# Substitutions in an antibody Fv against a DUF1450 domain-containing protein

Target, the DUF1450 domain-containing protein of Chengkuizengella marina: MRGGGITLKPVIEFCKTNLENGTQKTLDYLNKDQNLDIELYDCLENCPTCAESLYALVNKEIIKGNDPDDLVENIYKYLNER

Starting Fv (each chain numbered sequentially, with heavy and light residues prefixed H: and L: and target residues unprefixed): VH: EVQLVQSGAEVKKPGASVKVSCKASGYSFTYYFMYWVRQAPGQGLEWIGEIYASNGVTNFNEKFKSRATLTVDTSTSTAYLELSSLRSEDTAVYYCARSKSGGYWGQGTLVTVSS VL: DIQMTQSPSSLSASVGDRVTITCKASQNVRPLLAWFQQKPGKAPKGLIRSTITLLSGVPSRFSGSGSGTDFTLTISSLQPEDFATYYCQQSFGIVRTFGQGTKVEIK

Co-folded model of the target and the binder:
């Protein structure tokens, strides 16, 4: 996540419907991290079956979790391993 | 192999504090939440709170929020629960558990509060 | 906090019986409901996550069902090693909560 003299923040995007299913807790946790940009979206194109799972987009990559805490863990693992 | 090894049993008087340790091994300690759960004798499980090991951010059961402190020491991969202003009702086995599936729990630490 | 109420509080059953334990949440927790087993003197062990998903190493006689506020753990053919107390847990709220437990005794 790099830009010239300004470091670009990772963008974490949450589907508004998935927030209702449990990712609100994930979003609230990640909002405490000023190194992340958090965005919401209405589109469900990535999720015909994901009503059964929690997810977010991390720089456009789908990251899933088994519960809201697991999603936090998986997001940070993804960011640290890239 | 994931292991969580807790500190030994403690006997405390009402009004004292107790600090239980949970040393983790076999995984990347900072990537996971650590949960704390207690169980009074003959009673069910009660979630106390959680801490994310990387940054120390916590969430608590409101019942414990004023008396419980969760910390981690990443250099030793150890999590700590401190409970202050102990009462006889705090007599319980205290467990640490790593997040993910609930499959990895410490062996439990009996804390007895009596005069 | 989201309250979780289990029923029954205890039951006795014979080897081979079908056992059903229910868990009711005070508000919608879909699908973030897990089941745990605890044997005397031991730490709890996870059985099911996300209402229906069996955890690794858990026998297929265990199954979960339900949604929203009403959830069920079923043991299709009770075995002697299933003597234990069972707890549901919701992970939807900021505060995780357990049901009060259901003790299963083998006759």
């Amino acid at each position: 996540m790099r830009g010239g003299g300004i470091t670009l923040k990772p963008v974490i995007e949450f589907c508004k419907t998935n927030l209702e299913n449990g990712t609100q807790k994930t979003l609230d946790y990640l909002n405490k991290d000023q190194n992340l940009d958090i965005e919401l979206y209405d589109c469900l194109e990535n999720c015909p079956t994901c009503a059964e799972s929690l997810y977010a987009l991390v720089n456009k990559e789908i990251i899933k979790g088994n519960d809201p805490d697991d999603l936090v863990e998986n997001i940070y693992k993804y960011l640290n391993e890239r | 192999e994931v292991q969580l090894v807790q500190s030994g049993a403690e006997v405390k008087k009402p009004g004292a504090s107790v600090k239980v340790s949970c040393k983790a091994s076999g995984y990347s300690f900072t990537y996971y939440f650590m949960y704390w759960v207690r169980q009074a004798p003959g009673q069910g499980l009660e979630w106390i709170g959680e801490i994310y090991a990387s940054n120390g951010v916590t969430n608590f059961n409101e019942k414990f929020k004023s008396r419980a402190t969760l910390t981690v020491d990443t250099s030793t991969s150890t999590a700590y629960l401190e409970l202050s202003s102990l009462r006889s009702e705090d007599t319980a086995v205290y467990y640490c558990a790593r997040s993910k599936s609930g499959g990895y729990w410490g062996q439990g630490t009996l804390v007895t509060v009596s005069s | 906090d989201i309250q979780m109420t289990q029923s029954p509080s205890s039951l006795s059953a014979s080897v081979g019986d079908r056992v059903t334990i229910t868990c009711k949440a005070s508000q919608n927790v879909r699908p973030l409901l897990a089941w745990f087993q605890q044997k005397p003197g031991k730490a709890p062990k996870g059985l099911i996550r996300s209402t229906i998903t069996l955890l690794s190493g858990v026998p297929s006689r265990f199954s979960g069902s339900g949604s929203g506020t009403d959830f069920t753990l079923t043991i299709s053919s009770l075995q002697p090693e299933d003597f234990a107390t069972y707890y549901c847990q919701q992970s939807f709220g900021i505060v995780r909560t357990f049901g009060q437990g259901t003790k299963v005794e083998i006759k």

All structures and outcomes below were computed rather than measured, and remain plausible but unverified predictions.

## 1. H:F33Y and L:S91R

In the starting design, the first baseline, H:F33 of CDR-H1 lay against Y29, D69, V72 and E73, while L:S91 of CDR-L3 grazed D67 and P68. The predicted outcome for binding was a large decline. The variant could not be placed reliably on the target, and the two effects could not be separated.

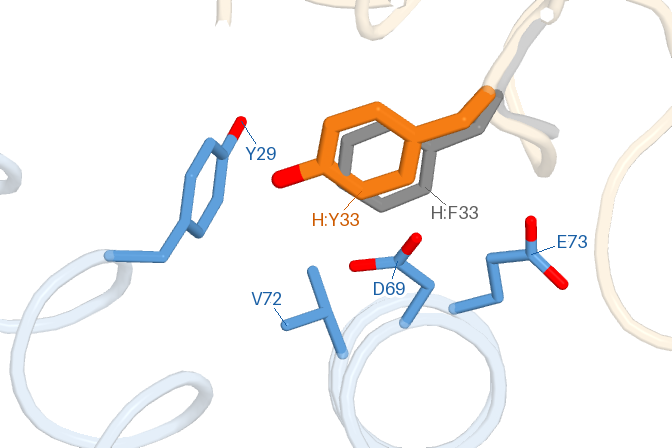
H:F33Y overlaid on the baseline pose, with the old side chain gray, the new one orange and target residues Y29, D69, V72 and E73 blue. These views use one predicted model apiece and draw its polar contacts as dashes; the text follows the consensus of the predictions, so the two can differ.

## 2. L:R49V

The framework residue L:R49 contacted and hydrogen-bonded to N66. The computed binding call for valine was a large loss, with no dependable binding geometry. Short and nonpolar, valine probably could not replace the bond to N66.

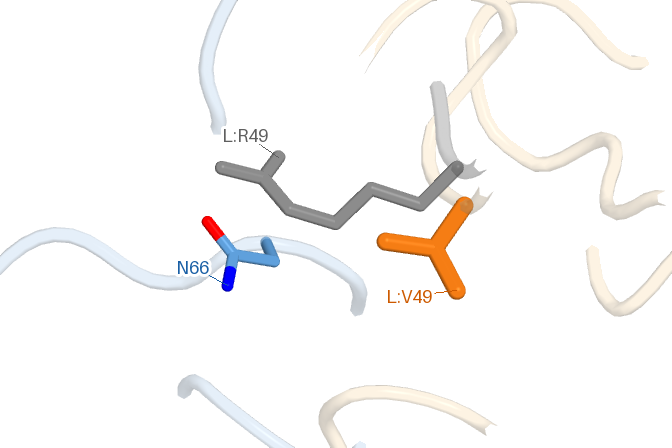
L:R49V overlaid on the baseline pose beside N66.

## 3. H:Y52S

H:Y52 of CDR-H2 rested against Y29 and Y76. With serine there, the design was predicted to bind far more loosely than the baseline. No reliable complex emerged, suggesting that these target rings needed a large partner.

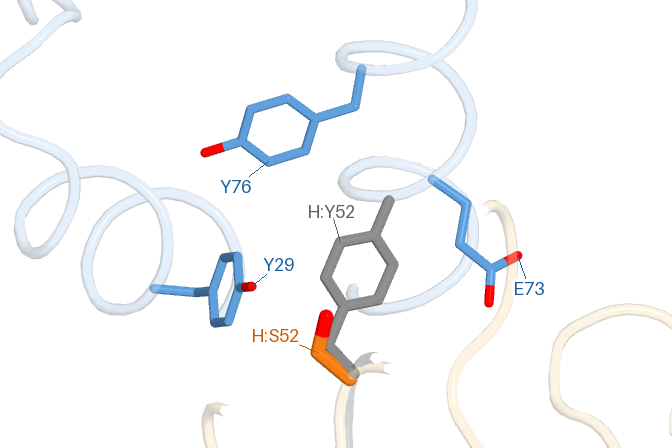
H:Y52S overlaid on the baseline pose with Y29, E73 and Y76.

## 4. H:Y31R and H:V57D

H:Y31 of CDR-H1 contacted K77, and H:V57 of CDR-H2 contacted Y29 and K32. The modelled outcome was a steep decline in binding, and the pose was uncertain. Arginine may have been repelled by K77, or aspartate may have been costly to bury against Y29.

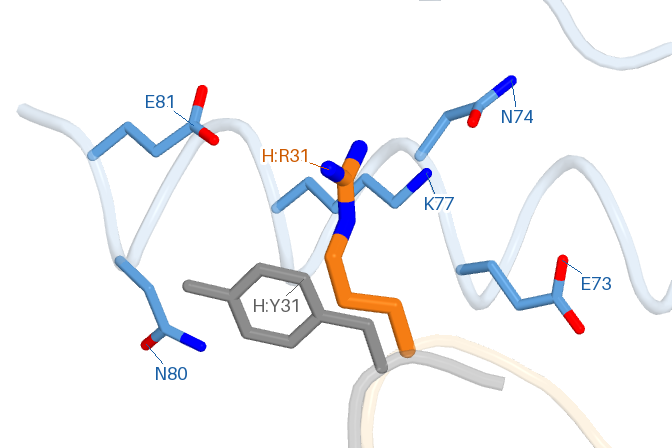
H:Y31R overlaid on the baseline pose near E73, K77 and N80.

## 5. H:Y32H and H:Y52W

H:Y32 of CDR-H1 touched E73 and K77 and hydrogen-bonded to the latter, while H:Y52 met Y29 and Y76. The predicted binding call was a gain, and both substitutions entered the baseline.

H:H32 hydrogen-bonded to E73, and H:W52 covered V72, E73 and Y76. Elsewhere, H:Y31 gained a hydrogen bond to N80 and H:K100 lost its packing against D70. The broader indole surface or the new polar contacts may have helped, but neither substitution was tested alone.

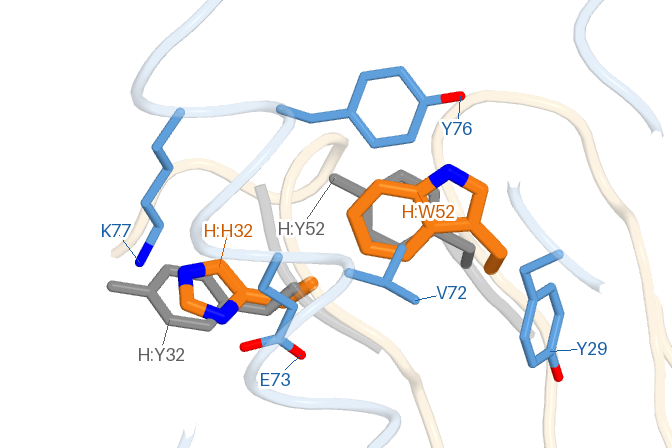
H:Y52W and H:Y32H with Y29, V72, E73, Y76 and K77.

## 6. H:E50Y

H:E50 of CDR-H2 formed a salt bridge with K25 and a hydrogen bond to Y29, although it lay near the similarly charged D69. The tyrosine variant was computed to be a much looser binder than the baseline and had no dependable pose. Losing the salt bridge and adding bulk probably outweighed any relief of repulsion.

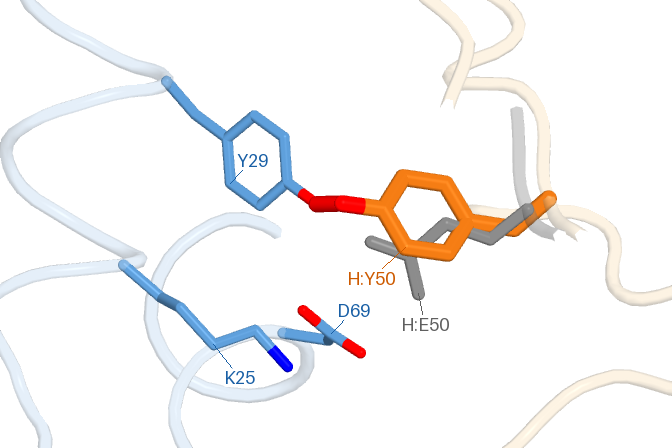
H:E50Y with K25, Y29 and D69.

## 7. H:F33N and L:R96N

H:F33 sat among Y29, D69, V72 and E73, and L:R96 of CDR-L3 formed salt bridges with D67 and D69. The expected outcome for binding was a large decline. The new contacts could not be assigned, but the asparagines removed both a ring and a complementary charge, and either loss could have been responsible.

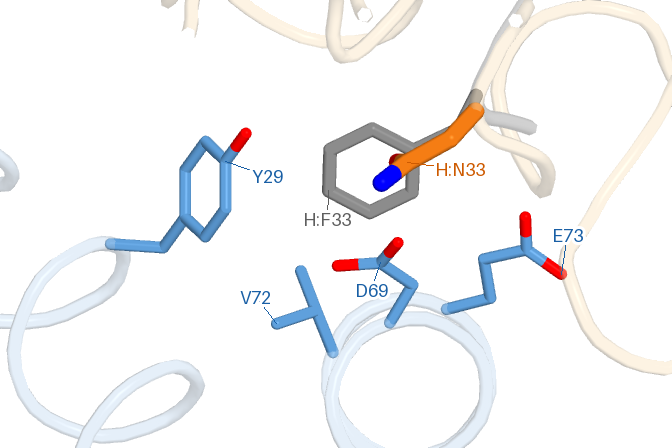
H:F33N overlaid on the baseline pose with Y29, D69, V72 and E73.

## 8. H:F33W and L:I94T

This design enlarged the same H:F33 ring and replaced L:I94 of CDR-L3, whose backbone hydrogen-bonded to K25. The modelled binding call was a heavy loss, without a trustworthy pose. Threonine could in principle keep a backbone bond, so crowding by tryptophan was a plausible but unisolated cause.

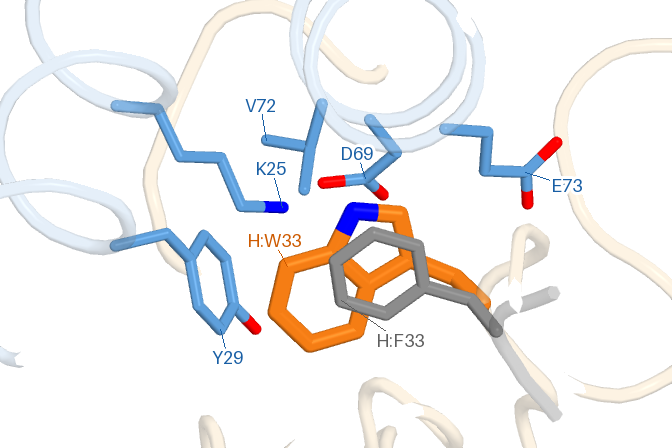
H:F33W overlaid on the baseline pose with K25, Y29, D69, V72 and E73.

## 9. H:N59D and L:S50G

H:N59 of CDR-H2 hydrogen-bonded to Y29, and L:S50 of CDR-L2 brushed N66. The resulting design was predicted to bind far more weakly than the baseline. H:D59 kept the bond to Y29, and L:G50 made no persistent contact. These small changes did not explain the result.

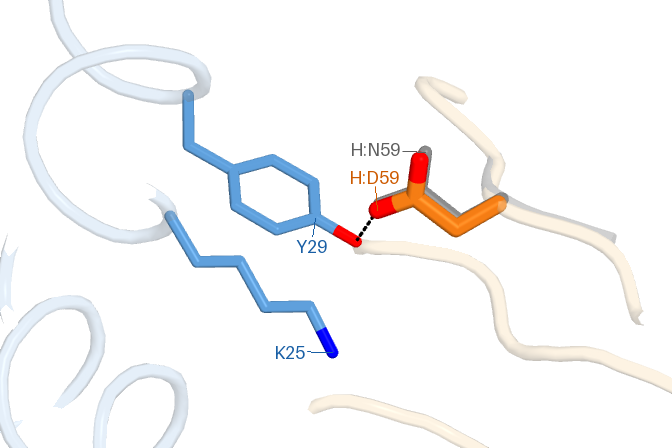
H:N59D with K25 and Y29.

## 10. H:H32P

Proline replaced H:H32, which lay against E73 and hydrogen-bonded to it. The computed outcome was a sharp decline in binding, with no reliable placement. Proline cannot donate that bond and may also have distorted the loop next to H:F33.

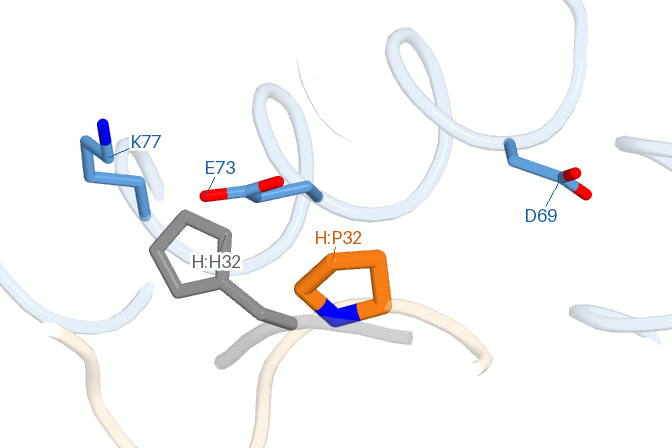
H:H32P with D69, E73 and K77.

## 11. L:I94Y

L:I94 engaged the target only through its backbone bond to K25. The predicted binding call for tyrosine was a gain, and it was carried forward.

L:Y94 kept that bond, lay along Q24, K25 and D28, and hydrogen-bonded to D28. L:S91 also came to rest against D67. Tyrosine probably suited the site because its ring covered unused helix surface while its hydroxyl could reach a carboxylate.

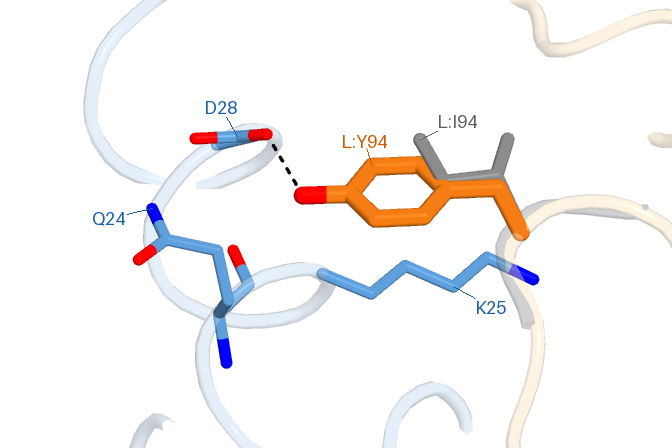
L:I94Y with Q24, K25 and D28.

## 12. H:Y31R and H:F33W

H:Y31 now touched and hydrogen-bonded to N80, and H:F33 still met Y29, D69, V72 and E73. The design was modelled as a far looser binder than the baseline.

H:R31 only skimmed E73 and N80. H:W33 bonded to the D69 backbone but lost V72. Hydrogen bonds around Y29 were rearranged, and L:R30 lost its bonds to E20 and N21, suggesting a shifted fit for which the new bonds did not compensate.

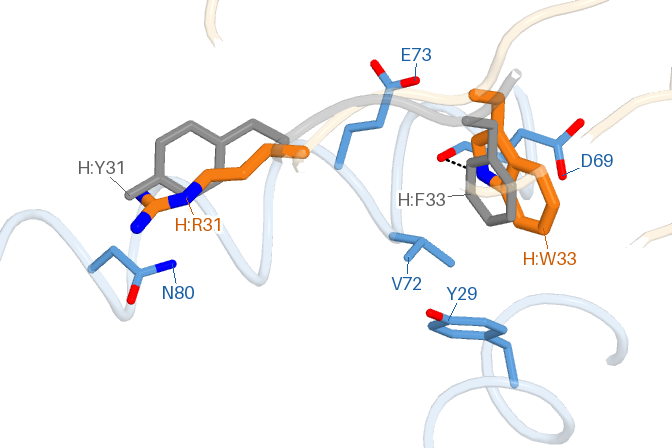
H:F33W and H:Y31R with Y29, D69, V72, E73 and N80.

## 13. H:E50M and L:R96Q

H:E50 paired with K25 and L:R96 with D67 and D69, though each also lay near a like charge. The predicted outcome of neutralizing both was a decline in binding.

H:M50 settled against Y29 and D69, and L:Q96 hydrogen-bonded to D69. H:K100 lost its links to D70 and N74. New backbone bonds involving K25 and N66 apparently did not make up for the missing salt bridges.

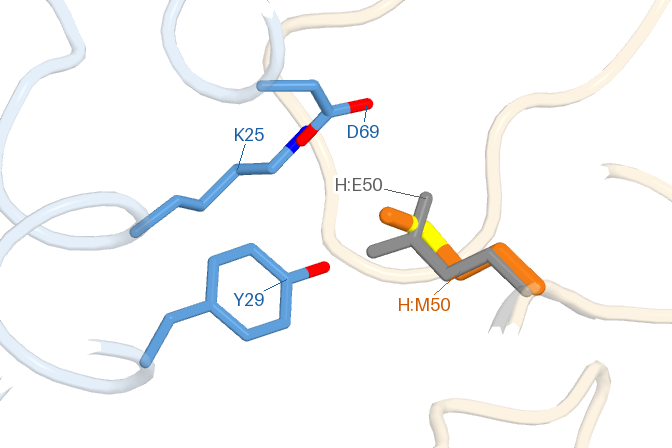
H:E50M with K25, Y29 and D69.

## 14. H:Y31F and L:L32M

H:Y31 hydrogen-bonded to N80, and L:L32 of CDR-L1 contacted the target's L54 and D67. The computed binding call was a gain, and this design became the baseline.

H:F31 gave up the hydrogen bond but spread across Y76, K77 and N80, while L:M32 kept leucine's partners. L:S91 gained a hydrogen bond to D67, and L:R30 lost its bonds to E20 and N21. Better packing at either substituted site may have been responsible.

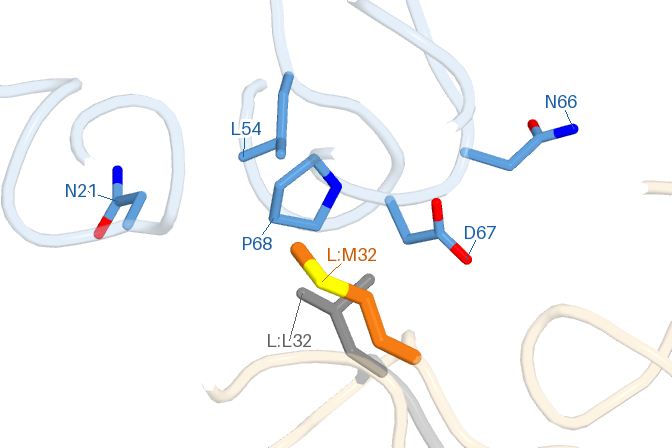
L:L32M with N21, L54, N66, D67 and P68.

## 15. H:E50V and L:R30W

H:E50 still held K25 and Y29, whereas L:R30 of CDR-L1 scarcely reached A51. The variant was expected to bind much more loosely than the baseline.

H:V50 only grazed Y29, and L:W30 remained marginal at A51. H:F31 lost K77, H:W52 lost a contact with Y29, and H:K100 lost its salt bridge to E73. Removal of the glutamate was the likelier cause, consistent with designs 6 and 13.

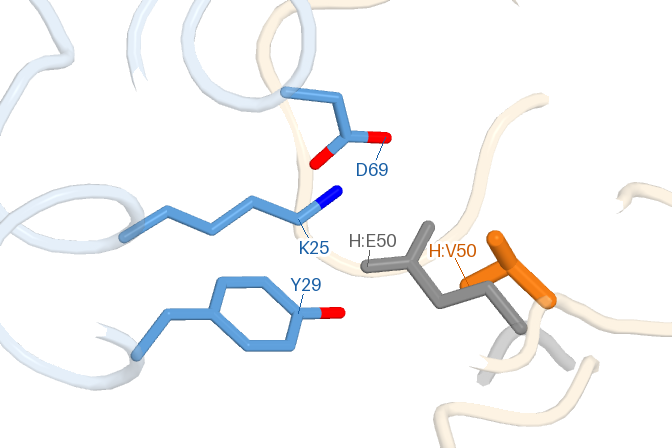
H:E50V with K25, Y29 and D69.

## 16. H:F31S and L:F92Q

H:F31 covered Y76, K77 and N80, and L:F92 of CDR-L3 lay on N21 and G22. The predicted outcome for binding was essentially no change, and the baseline was retained.

H:S31 made only glancing contact with E73, as did L:Q92 with N21 and P68. The contacts did not explain this tolerance, which cautioned against crediting H:F31 alone for design 14.

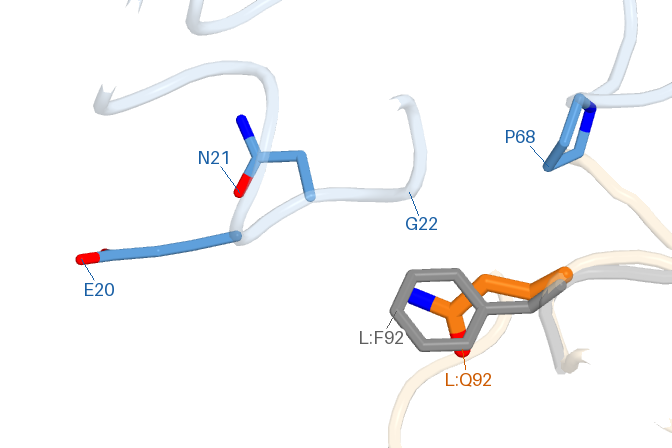
L:F92Q with E20, N21, G22 and P68.

## Final design and target preferences

Design 14 was the best overall and was predicted to bind far better than the start. It carried H:Y31F, H:Y32H, H:Y52W, L:L32M and L:I94Y.

Final sequence: VH: EVQLVQSGAEVKKPGASVKVSCKASGYSFTFHFMYWVRQAPGQGLEWIGEIWASNGVTNFNEKFKSRATLTVDTSTSTAYLELSSLRSEDTAVYYCARSKSGGYWGQGTLVTVSS VL: DIQMTQSPSSLSASVGDRVTITCKASQNVRPMLAWFQQKPGKAPKGLIRSTITLLSGVPSRFSGSGSGTDFTLTISSLQPEDFATYYCQQSFGYVRTFGQGTKVEIK

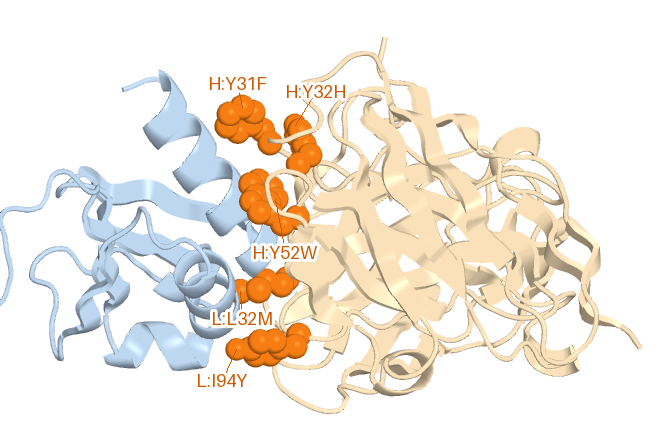
The final complex, with the target pale blue, the binder pale orange and the side chains that differ from the start as orange spheres.

The predictions favored aromatic side chains against the helical surface formed by Y29, V72, E73 and Y76, with phenylalanine at H:33 and a large ring, tryptophan in the best design, at H:52. They also favored tyrosine at L:94 against Q24, K25 and D28, the only gain traced to a single substitution.

Around these rings, the models favored complementary charges and hydrogen bonds: glutamate at H:50 for K25, arginine at L:96 for D67 and D69, and framework arginine at L:49 for N66. H:Y35, H:S99 and H:K100 also engaged the acidic stretch of D69, D70 and E73, but were never varied. H:31 and L:92 together tolerated smaller polar residues.

The predictions argued most directly against serine at H:52, proline at H:32, valine at L:49 and tyrosine at H:50. Every design that replaced H:F33, neutralized H:E50 or L:R96, or put arginine at H:31 or aspartate at H:57 or H:59 was also predicted to bind more weakly, although nearly all of these carried a second substitution.